# Mutations in a minibinder against an ATP-dependent DNA ligase family protein

The target is an ATP-dependent DNA ligase family profile domain-containing protein from Alphaproteobacteria.

Target sequence: MRGRKKPHGTENFILFDVVYQDGTRSSRRRIPSTHVGGLDGDKAVAALIEEQDRKIAEMSGVRRSPVKTFVRSSGQ

Starting binder sequence: SYKIRVLPTYEFGGKEILFVLESPSKRRARRDAVRYLRENYPGLEVVEIISAVEYPAPPEEEEYAEENTYFYIVRLRTRRQ

Backbone model:
């Protein structure tokens, strides 16, 4: 059974855009809101982005350049 | 009871785009990826679908996944118009 989902829009996730050192980009990176602004702040977000990228590379065979920077996708 | 949901998007210099989609099937995920590109990347056109593979949901995403859907990685070969 899939998890239980509350009828909240996207308030459980914050979206990030990523720029890689080779100039390529990734967008709509969904980071659980509980990992944003916590004790480790940007470290927690960076760790999740890197884990997501590692899993995607493993499954797709597409290697990624190291991350250069990331920012929230919208004004929120 | 299915909705198109594109999660991370990876862009490779206008030559390839990789989407992670939540979808009820691989066939639907392939179709939805092409549609999403056409709607959201008007300067690009799809040359081919390079691959589509099922992607096990990460633990933090599984709690919020829609019922009867799975995650798919779809790679599209693209070119600028």
């Amino acid at each position: 059974m899939r998890g239980r989902k509350k009828p909240h829009g996207t308030e459980n996730f914050i979206l990030f855009d990523v720029v890689y050192q080779d100039g390529t980009r990734s967008s709509r990176r969904r980071i659980p809101s509980t990992h944003v602004g916590g004790l480790d702040g940007d470290k927690a977000v960076a760790a999740l982005i890197e884990e997501q990228d590692r899993k995607i590379a493993e499954m797709s065979g597409v290697r990624r350049s190291p991350v250069k920077t990331f920012v929230r996708s919208s004004g929120q | 009871s299915y909705k198109i949901r594109v999660l991370p998007t990876y862009e490779f210099g206008g030559k390839e785009i990789l989407f992670v989609l939540e979808s009820p099937s691989k066939r639907r995920a392939r179709r939805d990826a092409v549609r999403y590109l056409r709607e959201n990347y008007p300067g690009l056109e799809v040359v081919e679908i390079i691959s589509a593979v099922e992607y096990p949901a990460p633990p933090e995403e599984e709690e919020y996944a829609e019922e009867n859907t799975y995650f798919y990685i779809v790679r599209l070969r693209t070119r600028r118009q």

All structures and outcomes here are computed predictions, not measurements.

## L7S

Binder L7, in the first strand, rests against target R30. Its mutation to serine is predicted to be beneficial, and this variant becomes the parent. S7 contacts target R28 and R30, hydrogen bonding to R30 and the R28 backbone, while binder E61 gains a salt bridge to R30. A small hydroxyl group probably suits this arginine-rich stretch better than a hydrocarbon.

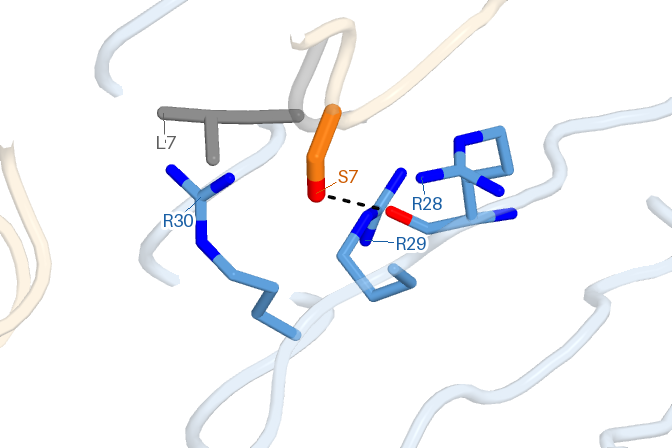
L7S is shown with the old side chain in gray, the new one in orange, and target R28, R29 and R30 in blue. These views use one predicted model apiece and draw its polar contacts as dashes; the text goes by what most predictions agree on, which may be fewer bonds.

## P8G

The next binder residue, P8, lies against target R29. Glycine here is computed to be unfavorable. G8 only grazes the target, and binder S7 and T9 lose hydrogen bonds to target R28 and S26, respectively. The rigid proline ring may hold its neighbors in position.

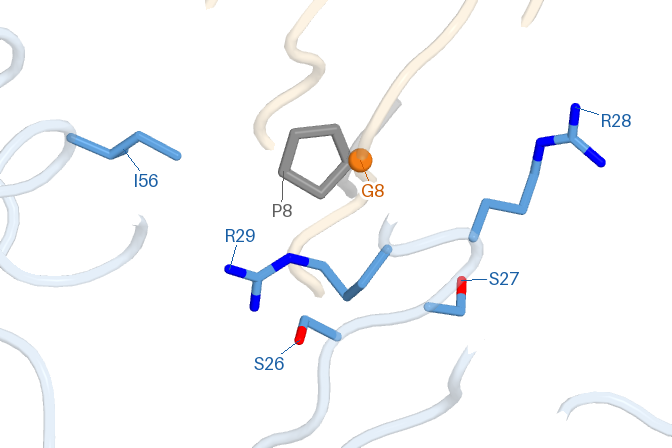
P8G is shown beside target S26 through R29 and I56.

## S7H and V53R

Binder S7 hydrogen bonds to target R28 and R30, while V53, in the third strand, hardly reaches target M59. Together the mutations give a large predicted loss. H7 keeps the R30 bond but not the R28 bond, and R53 bonds to the M59 backbone. Histidine may be too bulky, although neither mutation is tested alone.

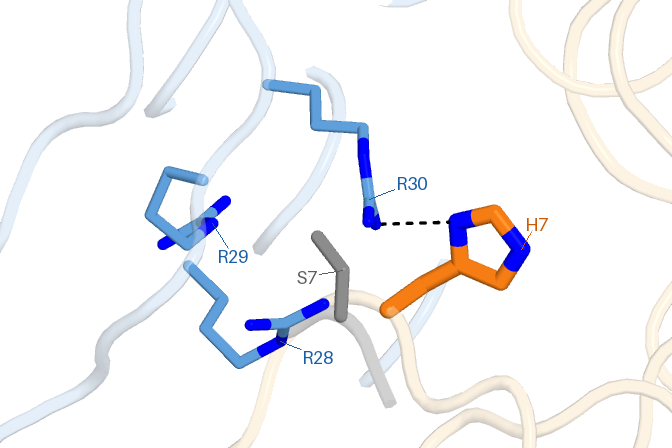
S7H is shown with target R28, R29 and R30.

## F12Y

In the binder's first strand, F12 contacts target V62 and R64. The tyrosine variant is much less likely to bind, by the model. Y12 retains only V62, and the salt bridge from binder E61 to target R30 disappears. The added hydroxyl may fit poorly at a site that prefers a nonpolar ring.

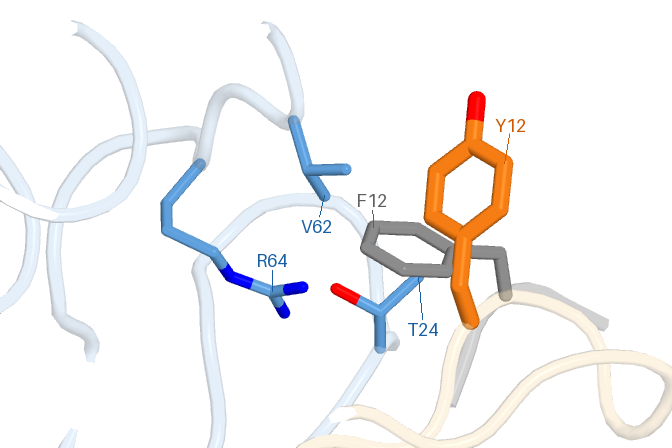
F12Y is shown near target T24, V62 and R64.

## E63R and E66A

Binder E63, in the second helix, makes a backbone hydrogen bond to target R4; binder loop residue E66 has no stable partner on the target. The pair is predicted to be neutral, and the parent is retained. R63 only skims the target and A66 makes no lasting contact, suggesting that neither negative charge is essential.

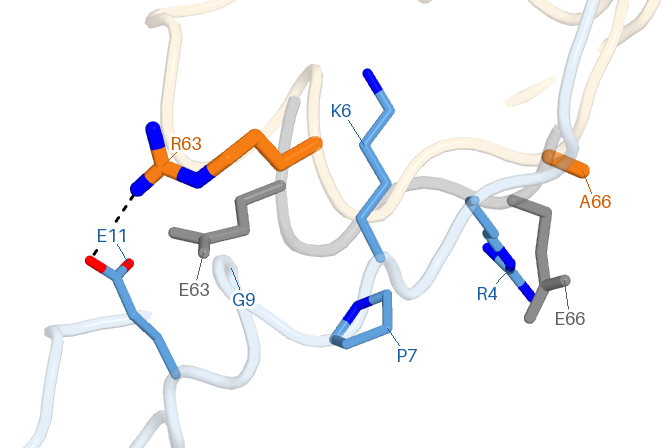
E63R and E66A are shown with target R4, K6, P7, G9 and E11.

## Y55Q and A65Y

Both positions lie in binder loops, with Y55 against target I56 and A65 just brushing target R4. The variant is predicted to be strongly deleterious. The binder shifts, Q55 meets target M59, Y65 makes little contact, and binder L18 leaves I56. Weaker nonpolar packing on the target helix is a plausible cause, but the two effects cannot be separated.

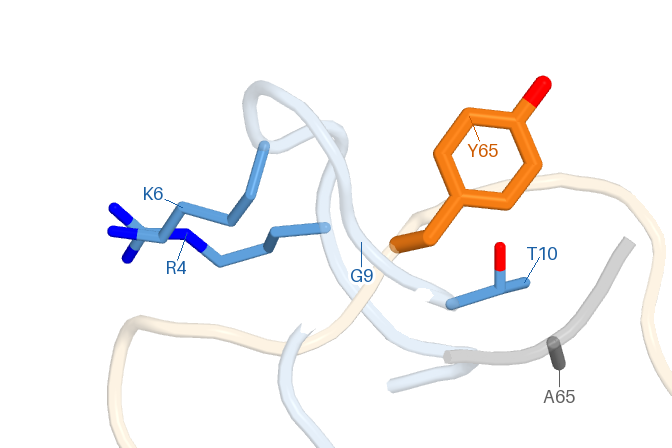
A65Y is shown near target R4 and K6, with the old binder superimposed on the new pose.

## I73Q

Binder I73, in the fourth strand, sits against I56, M59 and S60 of the target helix. Glutamine is predicted to be severely damaging. The binder can no longer be placed reliably, so its new contacts are unknown. A polar amide probably substitutes poorly for isoleucine on this largely hydrophobic patch.

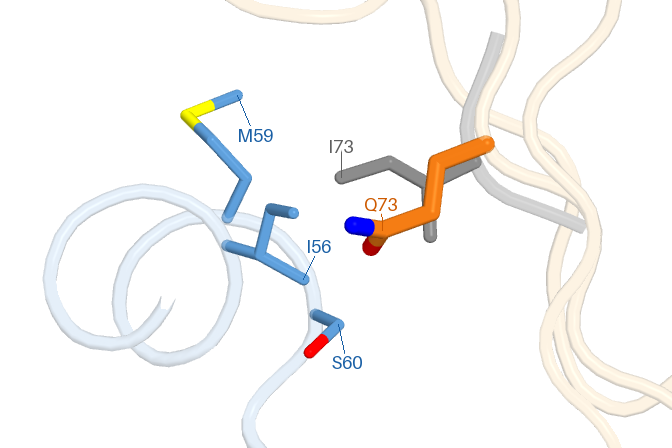
I73Q is overlaid on the parent's pose beside target I56, M59 and S60.

## P8E

This mutation puts an acid where binder P8 touches target R29. It is computed to be highly unfavorable. E8 does form a salt bridge with R29, but binder S7 and T9 lose the same hydrogen bonds as with glycine. Charge pairing apparently cannot replace the backbone shape that proline provides.

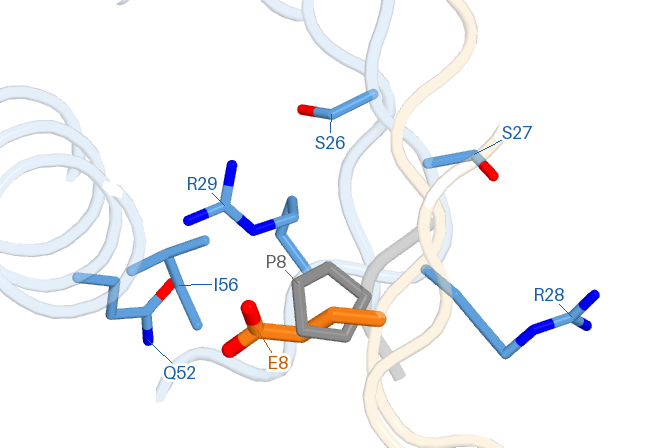
P8E is shown with target S26 through R29, Q52 and I56.

## P8E and T9N

Binder P8 contacts target R29, and its neighbor T9 hydrogen bonds to target S26 and S27. Replacing both brings a large predicted loss. E8 again pairs with R29 and N9 still bonds to S27, but the S26 bond is gone and binder S7 releases target R28. P8E alone is already very unfavorable, so the contribution of T9N is unclear.

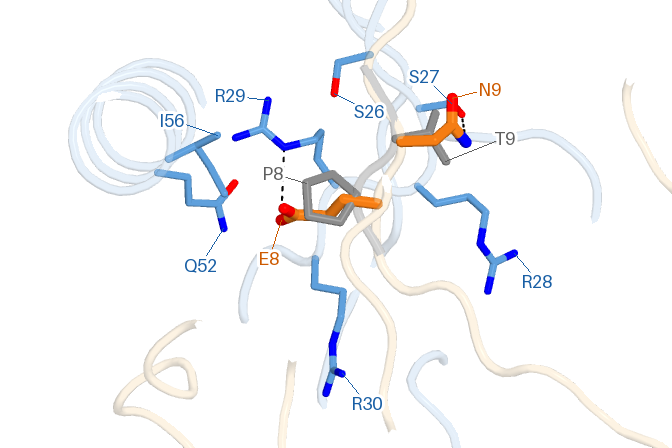
T9N and P8E are shown along target S26 through R30.

## I73M and R75E

In the binder's fourth strand, I73 contacts target I56, M59 and S60, and R75 lies against target V62. The model makes this variant far less likely to bind. No dependable complex emerges to show whether the more flexible methionine, the charge reversal or both are responsible.

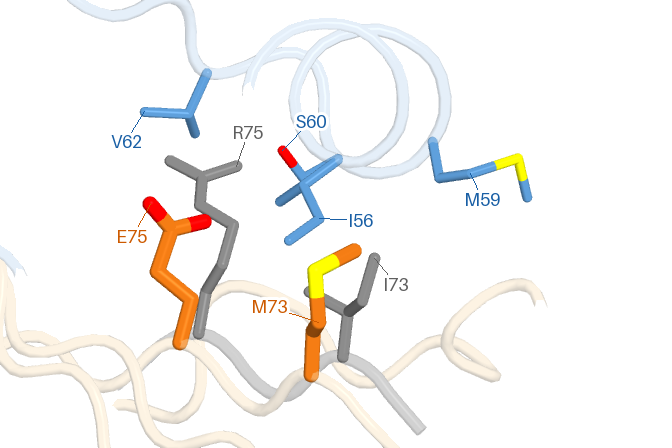
I73M and R75E are overlaid on the parent's pose near target I56, M59, S60 and V62.

## R75I

Here only binder R75, which touches target V62, changes. Isoleucine is predicted to be strongly deleterious, and the binder's placement is again uncertain. Hydrophobicity alone seems insufficient beside V62; the length or polar tip of arginine may matter.

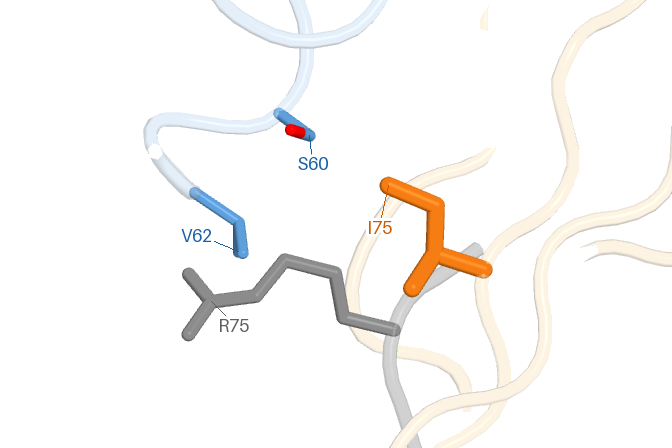
R75I is shown with target S60 and V62.

## E63M and I73W

Binder E63 has a backbone hydrogen bond to target R4, and binder I73 covers target I56, M59 and S60. The combination is predicted to be very damaging. In a shifted pose, M63 meets target F13 and R30, W73 keeps I56 and M59, and binder Y10 loses target D53. The bulk of tryptophan may displace the binder, though E63M could contribute.

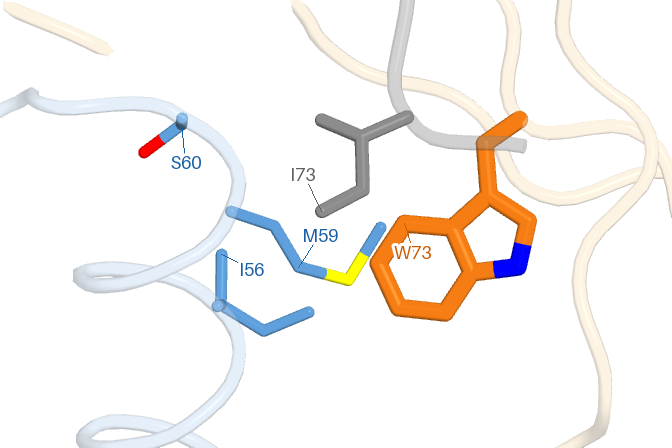
I73W is shown against target I56, M59 and S60.

## F12R

Arginine replaces the binder F12 ring that contacts target V62 and R64. The result is a large predicted loss. R12 finds no lasting partner, the pose changes, and binder V6, S7 and P8 lose contacts with target R28 and R29. As with tyrosine, added polarity seems ill suited to this site.

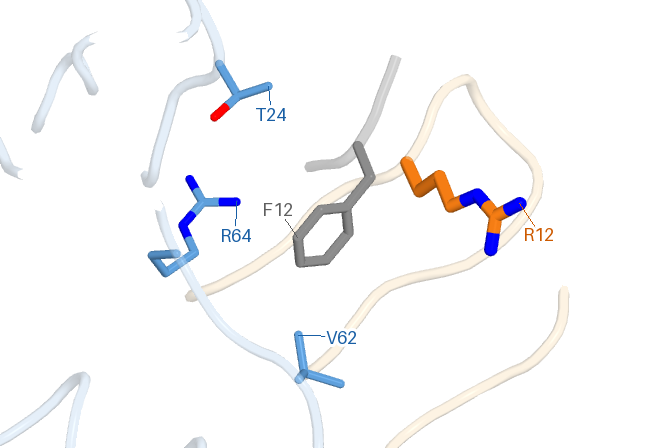
F12R is shown with target T24, V62 and R64.

## E11H

Binder E11, in the first strand, pairs backbone to backbone with target R25. Histidine is computed to be unfavorable. H11 keeps that pairing and adds contacts with target R25, S26 and S27, but binder T9 loses hydrogen bonds to S26 and S27. The ring may compete with T9, and removing an acid beside R25 may also be costly.

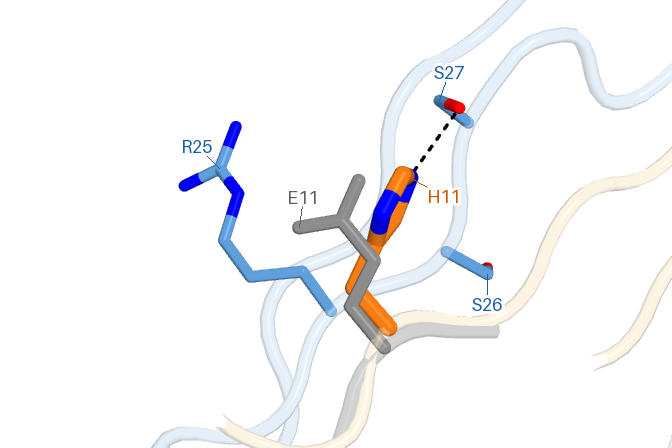
E11H is shown beside target R25, S26 and S27.

## S7V

Binder S7 hydrogen bonds to target R30 and the R28 backbone. With valine, the variant is much less likely to bind, by the model. V7 makes only glancing contact, and binder E61 loses its salt bridge to R30. Valine is fairly small but lacks a hydroxyl, which suggests that serine's hydrogen bonding matters beyond its size.

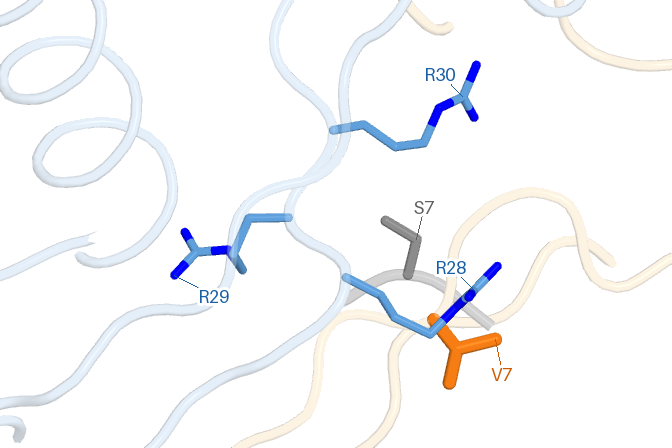
S7V is shown near target R28, R29 and R30.

## Y10F and E60G

In the binder's first strand, Y10 contacts target S26, D53, I56 and R64 and hydrogen bonds to R29 and D53. Binder E60, in the second helix, lightly touches target F13 and P32. The pair is predicted to be tolerated, with no clear change, and is not carried forward. F10 lies against S26, R29 and I56 without those bonds, G60 makes little contact, and binder P59 gains target E51 and Q52. Either the hydroxyl is dispensable or the new contacts may offset its loss.

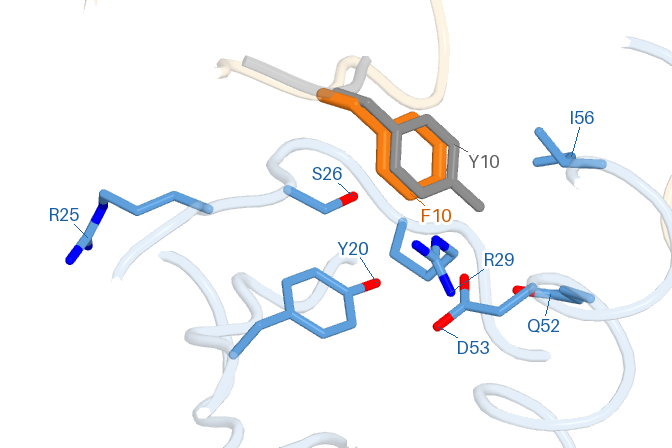
Y10F is shown among target S26, R29, D53 and I56.

## S7E and Y64Q

Binder S7 bonds to target R28 and R30, and Y64, in the binder's second helix, rests on target F13. This variant is computed to be highly unfavorable. E7 touches R28 without serine's hydrogen bonds, and Q64 leaves F13. An overlong side chain at position 7, the lost aromatic contact, or both could be responsible.

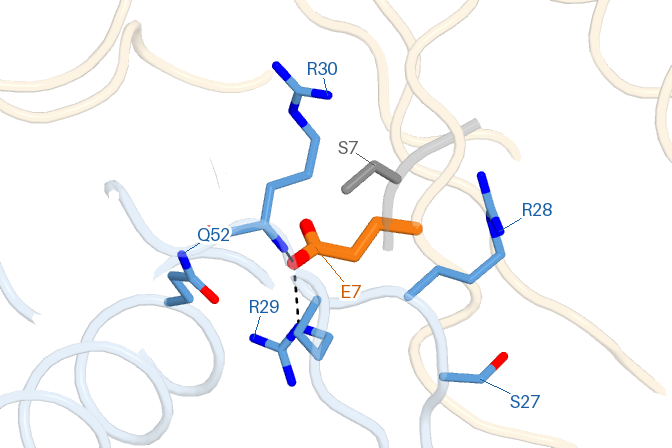
S7E is shown with target S27 through R30 and Q52.

## T9I and S51K

Binder T9 hydrogen bonds to target S26 and S27, whereas S51, in the binder's third strand, has no persistent target contact. The pair is predicted to be advantageous and becomes the new parent. I9 keeps the backbone pairing with S27 and leans on target R28. K51 reaches target S60 and bonds to the M59 backbone. These additions apparently outweigh the loss of some T9 hydrogen bonds and of contacts with target R64, but neither mutation can be credited alone.

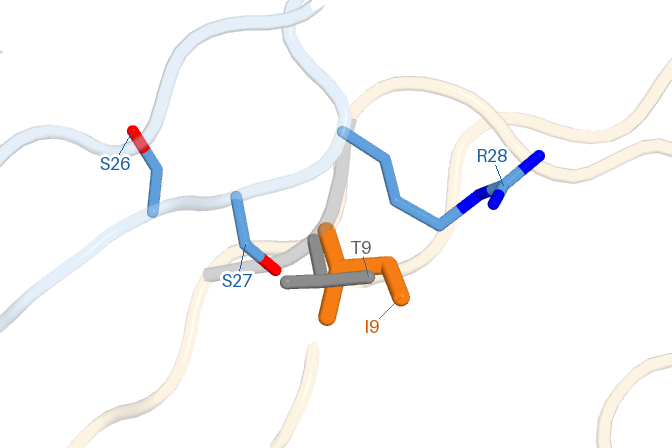
T9I is shown beside target S26, S27 and R28.

## I73Q and T78R

In the new parent, binder I73 contacts target I56 and M59, while T78, on the same strand, has no regular target partner. The variant is predicted to be strongly deleterious and yields no reliable pose. I73Q alone behaves the same way in the earlier parent, so it probably suffices to explain the result.

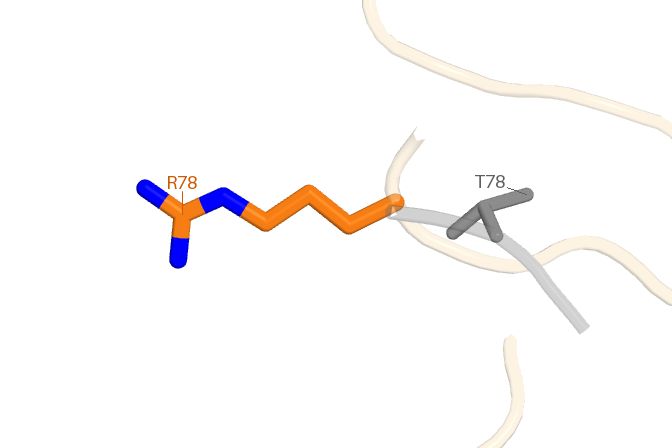
T78R is overlaid on the parent's pose, with no target residue close enough to draw.

## The design with L7S, T9I and S51K

The best design carries these three mutations. It shows a large predicted gain over the start, and its interface is modelled with confidence.

Final binder sequence: SYKIRVSPIYEFGGKEILFVLESPSKRRARRDAVRYLRENYPGLEVVEIIKAVEYPAPPEEEEYAEENTYFYIVRLRTRRQ

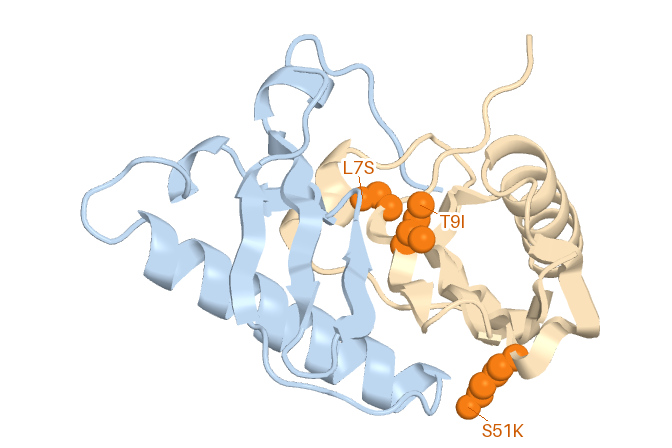
The whole complex is shown with the target in pale blue, the binder in pale orange, and the L7S, T9I and S51K side chains as orange spheres.

## What the predictions favor

The predictions favor a binder strand that pairs with target R25 and S27 through the backbones of binder positions 11 and 9. Along this strand they prefer a small hydroxyl at 7, proline at 8, glutamate over histidine at 11, and phenylalanine at 12. Position 10 is aromatic in every variant, with phenylalanine tolerated alongside E60G. Isoleucine at 9 and lysine at 51 are favored as a pair.

A second set of contacts covers target I56, M59, S60 and V62. Here the predictions favor keeping the nonpolar, branched I73 and the long, charged R75 of the binder. Binder Y55, on target I56, and Y64, on target F13, also seem worth keeping, though each is changed only in a double mutant. The acids at binder positions 60, 63 and 66 appear replaceable.

The predictions argue against polar residues at binder positions 12 and 73, a nonpolar residue at 7, and probably extra bulk at 7 or 73. They also discourage adding acids simply because the target is rich in arginine: a new salt bridge can accompany a large predicted loss when neighboring hydrogen bonds along the strand give way.